Q: What surface does the binder cover?

A: The binder, a nanobody, covers a patch of strands, loops and helices on a bacterial methyl-accepting chemotaxis protein, where hydrophobic side chains lie among charged ones. All structures and binding effects here are computed, not measured.

Q: The target sequence is: MSQTSVGLTADQVVSALGLPAAAMVNQRVPKKLLLENGAPTAADRKLIQDHIEAVTWVAALKPANVGVPDYQDAQRTYLELAVLSVVLQDLGATDPQSTKVHRIGELLHRAIPYPVLLVLQDGDRLFMSLCHIRWAQKETDKTVLDGEHLFAMLAPDAFRSAFLAALALNQQPRADLFALYQGWMDTVSAWQAAAVSGRFALSESPAQATERRAALHRCRELDAQIASLRSAASKEKQVARQVAVNLEIKALLADRQRIAANV

The starting nanobody is: EVQLVESGGGLVQPGGSLRLSCAASGRTLDKYDMGWFRQAPGQEREFVALIDWFIGSADYSDSAKGRFTISRDNAKNTVYLQMNSLKPEDTGVYFCAAIDIYRGGKKYWGQGTQVTVSS

Computed backbone of the complex, before any changes:
Amino acid sequence: MSQTSVGLTADQVVSALGLPAAAMVNQRVPKKLLLENGAPTAADRKLIQDHIEAVTWVAALKPANVGVPDYQDAQRTYLELAVLSVVLQDLGATDPQSTKVHRIGELLHRAIPYPVLLVLQDGDRLFMSLCHIRWAQKETDKTVLDGEHLFAMLAPDAFRSAFLAALALNQQPRADLFALYQGWMDTVSAWQAAAVSGRFALSESPAQATERRAALHRCRELDAQIASLRSAASKEKQVARQVAVNLEIKALLADRQRIAANV
Amino acid sequence: EVQLVESGGGLVQPGGSLRLSCAASGRTLDKYDMGWFRQAPGQEREFVALIDWFIGSADYSDSAKGRFTISRDNAKNTVYLQMNSLKPEDTGVYFCAAIDIYRGGKKYWGQGTQVTVSS
Repeated sequence: MSQTSVGLTADQVVSALGLPAAAMVNQRVPKKLLLENGAPTAADRKLIQDHIEAVTWVAALKPANVGVPDYQDAQRTYLELAVLSVVLQDLGATDPQSTKVHRIGELLHRAIPYPVLLVLQDGDRLFMSLCHIRWAQKETDKTVLDGEHLFAMLAPDAFRSAFLAALALNQQPRADLFALYQGWMDTVSAWQAAAVSGRFALSESPAQATERRAALHRCRELDAQIASLRSAASKEKQVARQVAVNLEIKALLADRQRIAANV
Repeated sequence: EVQLVESGGGLVQPGGSLRLSCAASGRTLDKYDMGWFRQAPGQEREFVALIDWFIGSADYSDSAKGRFTISRDNAKNTVYLQMNSLKPEDTGVYFCAAIDIYRGGKKYWGQGTQVTVSS
């Protein structure tokens, strides 16, 4: 049995971060606190109540314990970063597209007023979720998500060792807490890019990382369009219409190939 | 605006203990990160302890670890610093700070309370 057939576990990801002992918290987060701060609808409350088994606040990275300055600009203040481990329940077959896991991640990022690296476990499925935050413009005691919600399922592949090594705290930018958090986001993006490009490589600059994320997003949009057209083609009984749909698929595949070269 | 008043300072012998209190008015503390800072004569104000509002995670300077404990009681709108095993180098004015993470990290300071550790 090959090591490459075994997926990553939450413990392996957390261990790979190489967090200093001084940053460790390891406290359970009460569901009540999450419901009070991050469940805007009845459906959202139900997701948290029914599908979160446990949330553990693994670590709080603060300037004093990691030697990385806090960060402030016109839209946010990063006084600490949080690492949370989430154990999910009763999802699996009822959430095959991971839509509920994605929403749970979003709700947790909204509920917690610090940037969070989430590691979510649902049986054999492992996810990472990151999103920058800013303070709300109209509410005085609320943060909102700012920009891309980076959400990745960590499937088994050949890049496991390189990815785990790149996650380490000491491999991240250390100019400030924003740069550090962005470094983690860029590492996870490189993992997602590896599924498209066939190689795991970190971006050489912030500009290159931004271009990579845009290319990944476009590839995903094209993949969704192609999947929809293939379903339509398989159901089409008129030969002329079937040919037209297949020609459109061919054009989208060519576009996808060109864009994937930039991932 | 939040207003902070420290109390509990005083003169104590080395090895002694003090409990500082920081009472707030004007606004509740329940969504502020809270901290204690100190300033010795001729020195810059230095970090002592911080407690976040969400999970209550506490962090300490190297000199405070193992001897000082920050805590908060939101029902009393008060933050505490329990200082044990005091040393002469702990002497200084201790300031409470409320940090508004929702308004650019704006800090609200108290007026300070004097702690003197002397034989």

How are residues numbered?

A: Sequentially along each chain, without an antibody numbering scheme. Substitutions are always in the binder.

Q: Take I101L with Y102F, in CDR3. Ile101 packs on target Leu79, Pro113 and Tyr114, and Tyr102 on Pro113 and the loop from Thr140 to Thr143. Is this mutant a stronger binder?

A: Yes, it is predicted to be stronger and becomes the running best. The pose shifts: Leu101 keeps target Pro113 and Tyr114, while Phe102 lies against Asn37 and Pro113. Binder Trp53 gains packing on target Leu33 and Tyr114, which may outweigh the loss of binder Lys31's salt bridge to Asp141.

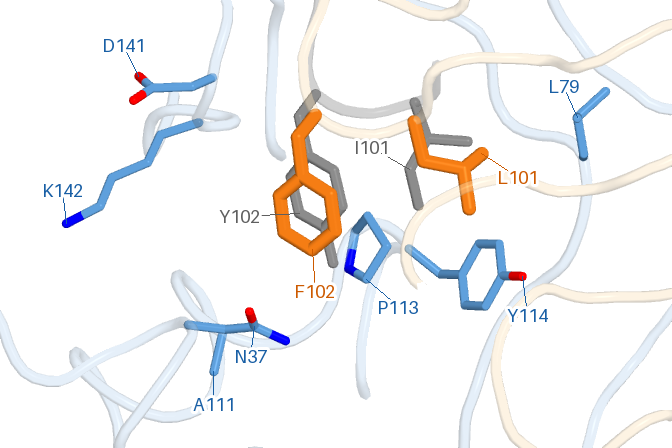
Y102F and I101L near target Pro113 and Tyr114, with old side chains gray, new ones orange and target residues blue. Only one of the repeated predictions is pictured each time, with dashes for its possible hydrogen bonds; the text follows the consensus of the predictions, so the two can differ.

Q: Next are D52N and S57Y, in CDR2. Asp52 sits near the like charge of target Glu80, and Ser57 grazes Ala60 and Lys62. Does this mutant retain less affinity than the running best?

A: No, it is predicted to hold far more, and both substitutions carry forward. The pose moves again, and Asn52 hydrogen-bonds to target Tyr114. Tyr57 packs on target Val25, Trp57, Ala60 and Lys62, and hydrogen-bonds to Lys62 and Glu80. Relieving repulsion and filling an underused site probably both help, though their shares are unknown.

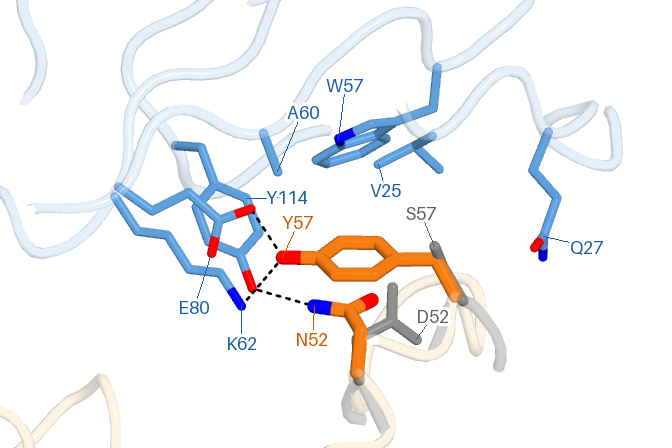
S57Y and D52N with target Trp57, Lys62, Glu80 and Tyr114.

Q: Binder Trp53 packs on target Pro113 and hydrogen-bonds to Tyr114, while Gly105 brushes Leu79. Does W53L with G105F bind more tightly or more loosely?

A: Far more loosely, by prediction. Phe105 packs on target Thr77 and Leu79, but Leu53 hardly reaches Pro113 or Tyr114, and binder Ile55 and Tyr57 each lose a hydrogen bond. Leucine may be a poor replacement for the broad indole ring.

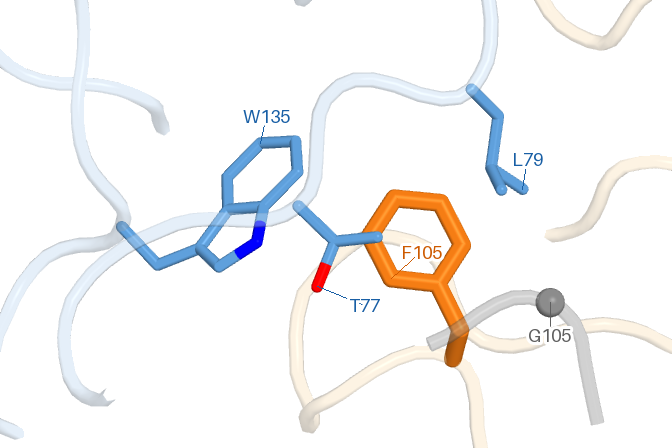
G105F with target Thr77, Leu79 and Trp135.

Q: Binder Ile55 packs on target Val29 and Trp57, its backbone hydrogen-bonding to Gln27, and Asp59 forms a salt bridge with Lys62. Is the I55T, D59E mutant stronger?

A: No, it is predicted to be much weaker. Glu59 keeps the bridge, and Thr55 touches target Val29, Leu33 and Trp57. However, the Gln27 bond goes, and binder Tyr57 loses its hold on Lys62. Polar threonine may suit this hydrophobic spot poorly.

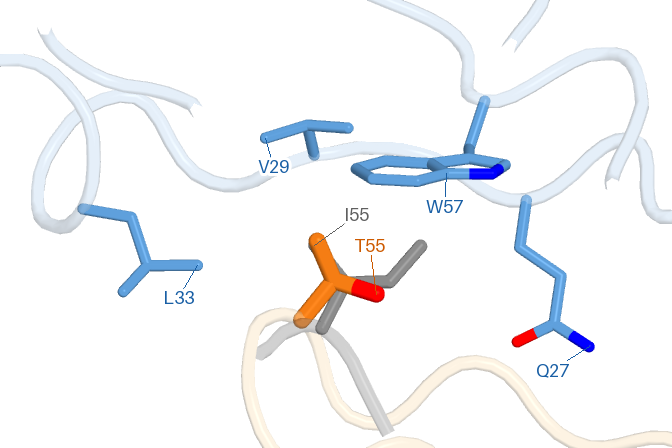
I55T with target Gln27, Val29, Leu33 and Trp57.

Q: Binder Phe54 packs on target Trp57, Ile112, Pro113 and Tyr114, and its neighbor Ile55 on Val29 and Trp57. Does F54S with I55W retain less affinity?

A: Yes, far less is predicted. No reliable pose emerges, so new contacts are unknown. Serine gives up a ring that links several hydrophobic residues, and tryptophan may crowd the adjacent site.

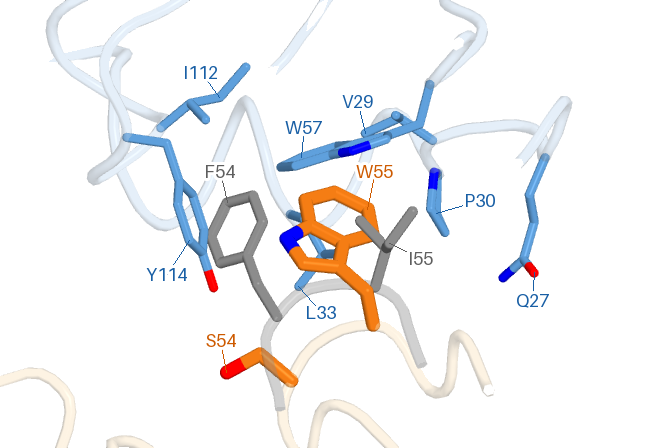
I55W and F54S with target Val29, Trp57, Ile112 and Tyr114.

Q: W53F and G105H replace the tryptophan on target Pro113 and Tyr114 and the glycine near Leu79. Is binding tighter or looser?

A: The prediction is looser. Phe53 packs on both target residues but lacks the indole NH for a hydrogen bond, and His105 only skims Gln72 and Thr77. Binder Ile55 also loses its bond to Gln27. An aromatic ring alone may not suffice at 53, although the histidine could be responsible.

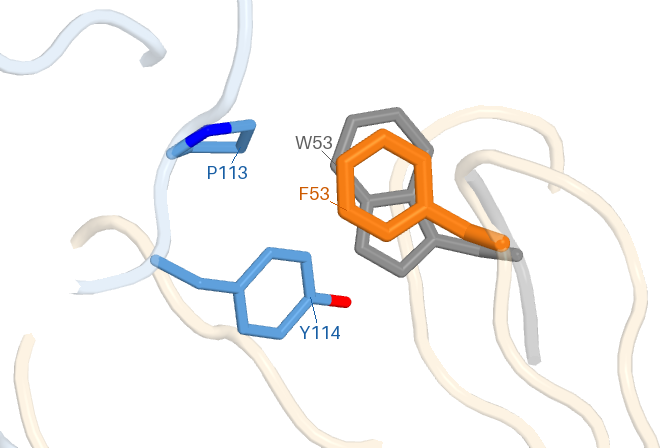
W53F with target Pro113 and Tyr114.

Q: Binder Asn52 hydrogen-bonds to target Tyr114, and Gly104 lightly touches Gln72, Thr77 and Leu79. Does N52L with G104S make a stronger binder?

A: No, a far weaker one in the model, which cannot place it confidently. Leucine's side chain cannot hydrogen-bond, and serine may restrict a loop shape that glycine allows.

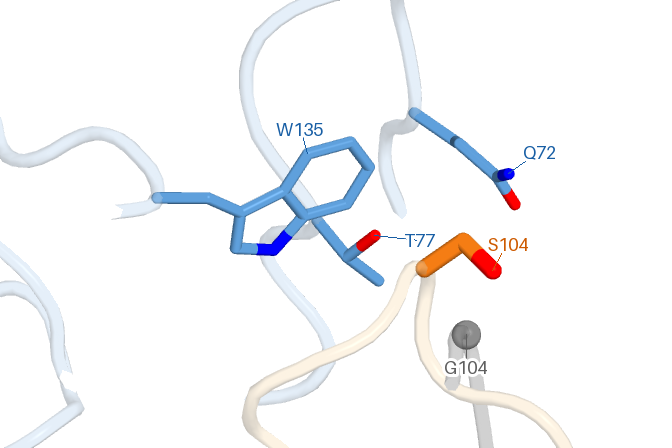
G104S with target Gln72, Thr77 and Trp135.

Q: Consider K31N with F54V. Lys31, in CDR1, rests against target Asp141, and Phe54 spans Trp57, Ile112, Pro113 and Tyr114. Is less affinity retained?

A: Yes, much less is expected, and the pose is uncertain. Valine is hydrophobic but probably too short to cover that patch. Removing a positive charge near target Asp141 may also cost something.

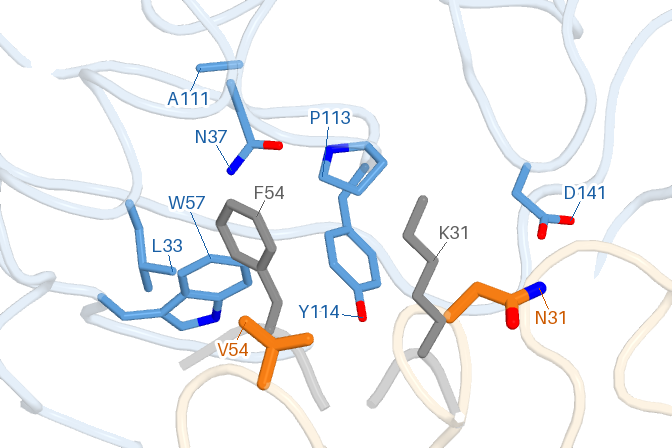
F54V and K31N with target Trp57, Pro113, Tyr114 and Asp141.

Q: Binder Asp59 forms a salt bridge with target Lys62, and Arg103 forms one with Asp141. Does D59N with R103P bind more tightly or more loosely?

A: More loosely, as modelled. Asn59 makes only glancing contacts around target Val25 and Lys62, and Pro103 just reaches Trp135. Losing both charge pairs is the likely reason, and proline may also constrain CDR3.

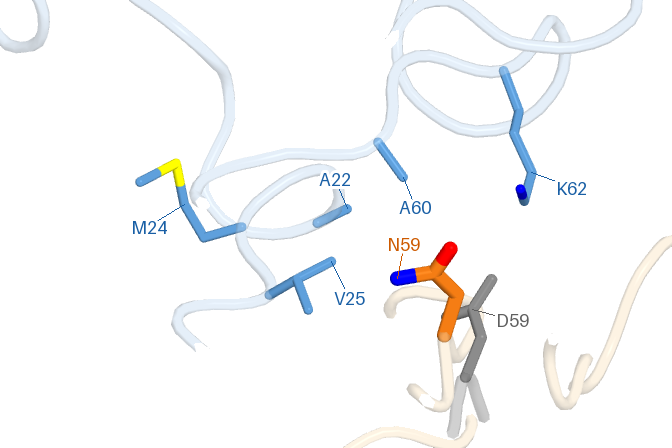
D59N with target Val25, Ala60 and Lys62.

Q: K31R and I55V change the lysine against target Asp141 and the isoleucine on Val29 and Trp57. Is this mutant stronger?

A: No, it is predicted to be far weaker, with no dependable pose. Valine may underfill the site, or arginine may fit badly, but such a large loss from conservative substitutions remains unexplained.

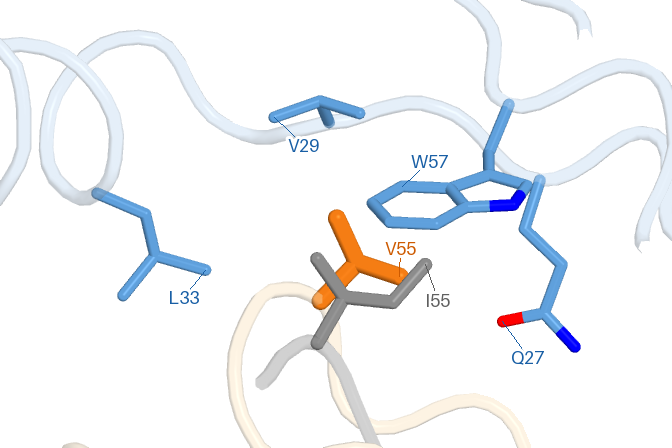
I55V with target Gln27, Val29, Leu33 and Trp57.

Q: Now take Y32L with D59E. Binder Tyr32 has no consistent target contact, and Asp59 pairs with target Lys62. Does this mutant retain less affinity?

A: No, it is predicted to hold more and becomes the running best. Glu59 keeps the salt bridge and also packs on Lys62, plausibly through its extra methylene. Leu32 makes no lasting contact but could act indirectly. D59E also accompanied I55T, so threonine now looks the likelier cause of that loss.

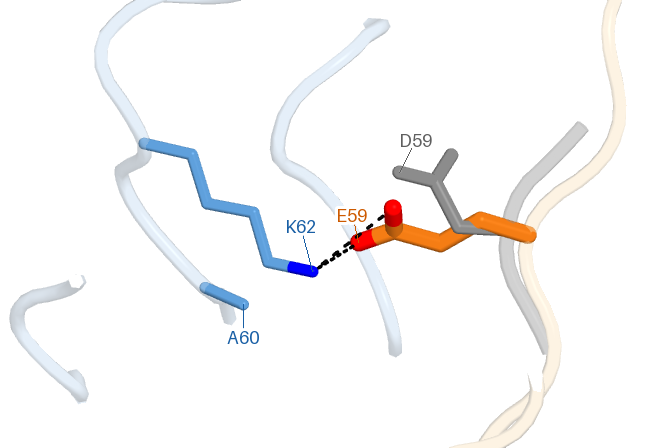
D59E with target Ala60 and Lys62.

Q: Binder Tyr57 packs on target Val25, Trp57 and Ala60 and hydrogen-bonds to Lys62 and Glu80, while Gly105 grazes Leu79. Is Y57F with G105R tighter or looser?

A: Much looser, by prediction. Phe57 keeps only target Val25, suggesting that the hydroxyl helps seat the ring. Arg105 packs on target Leu79 and forms a salt bridge with Asp70, but binder Arg103 loses its bridge to Asp141, and Glu59 its packing on Lys62.

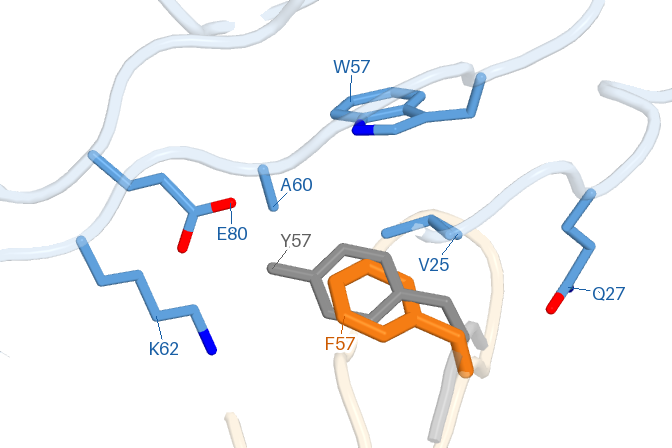
Y57F with target Val25, Trp57, Lys62 and Glu80.

Q: Y57S removes that tyrosine's ring and its bonds to target Lys62 and Glu80, and L101G removes the leucine on Leu79 and Tyr114. Is the mutant stronger?

A: No, it is predicted to be weaker. Ser57 and Gly101 make only faint contacts, binder Trp53 loses its hydrogen bond, and binder Asp100 approaches the like charge of target Asp141. Lost packing probably matters. The drop is milder than with Y57F and G105R, hinting that the arginine contributed there.

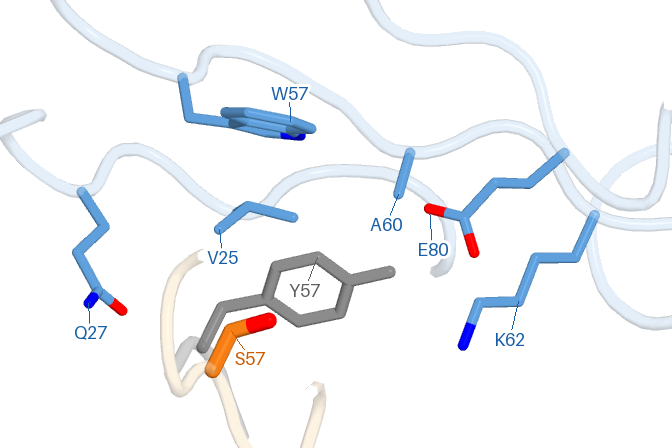
Y57S with target Val25, Trp57, Lys62 and Glu80.

Q: Binder Arg103 pairs with target Asp141, and the Gly104 backbone now hydrogen-bonds to Gln72. Does R103Y with G104N retain less affinity?

A: Yes, less is predicted. Tyr103 finds no stable contact, while Asn104 packs on target Gln72 and hydrogen-bonds to Thr77. Binder Lys31 takes up a salt bridge with Asp141, but binder Tyr57 loses its bond to Lys62. The new contacts apparently fail to repay those lost.

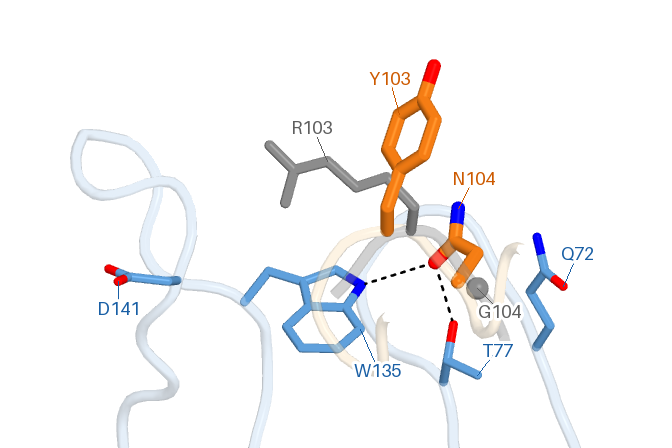
G104N and R103Y with target Gln72, Thr77 and Asp141.

Q: N52F and L101P replace the asparagine bonded to target Tyr114 and the leucine on Leu79 and Tyr114. Is binding tighter or looser?

A: Far looser in the prediction, which yields no trustworthy pose. As with N52L, a hydrophobic side chain replaces a hydrogen-bonding one, and proline may distort CDR3. Either could unseat the binder.

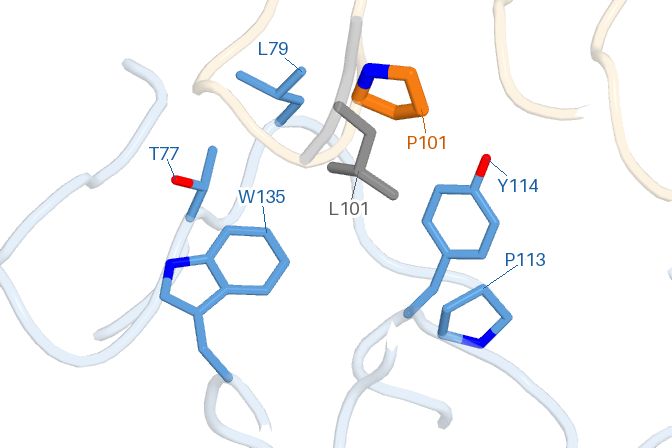
L101P with target Leu79, Pro113 and Tyr114.

Q: Which design is best overall?

A: The one carrying Y32L, D52N, S57Y, D59E, I101L and Y102F. It is predicted to bind far better than the start, with a confidently modelled interface.

Its sequence is: EVQLVESGGGLVQPGGSLRLSCAASGRTLDKLDMGWFRQAPGQEREFVALINWFIGYAEYSDSAKGRFTISRDNAKNTVYLQMNSLKPEDTGVYFCAAIDLFRGGKKYWGQGTQVTVSS

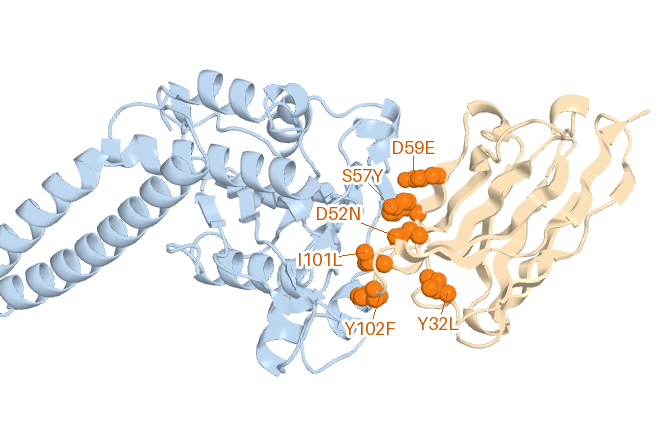
The final complex, target pale blue and binder pale orange, with side chains that differ from the start as orange spheres.

Q: What does this target want from a binder?

A: Substitutions came in pairs, so single-position preferences are inferences. The predictions favor a hydrophobic CDR2 core: binder Trp53 on target Pro113 and Tyr114, a large aromatic at 54 reaching from Trp57 to Tyr114, and isoleucine at 55 on Val29 and Trp57. Beside it, they favor neutral, polar Asn52 bonding to target Tyr114, tyrosine at 57 for packing and bonds to Lys62 and Glu80, and an acid at 59 facing Lys62. In CDR3, they favor Leu101 and Phe102 for packing, Arg103 opposite target Asp141, and glycines at 104 and 105.

They disfavor shrinking the side chains at 53 to 55, putting an acid or a hydrophobic residue at 52, removing the salt bridges, and adding proline at 101 or 103.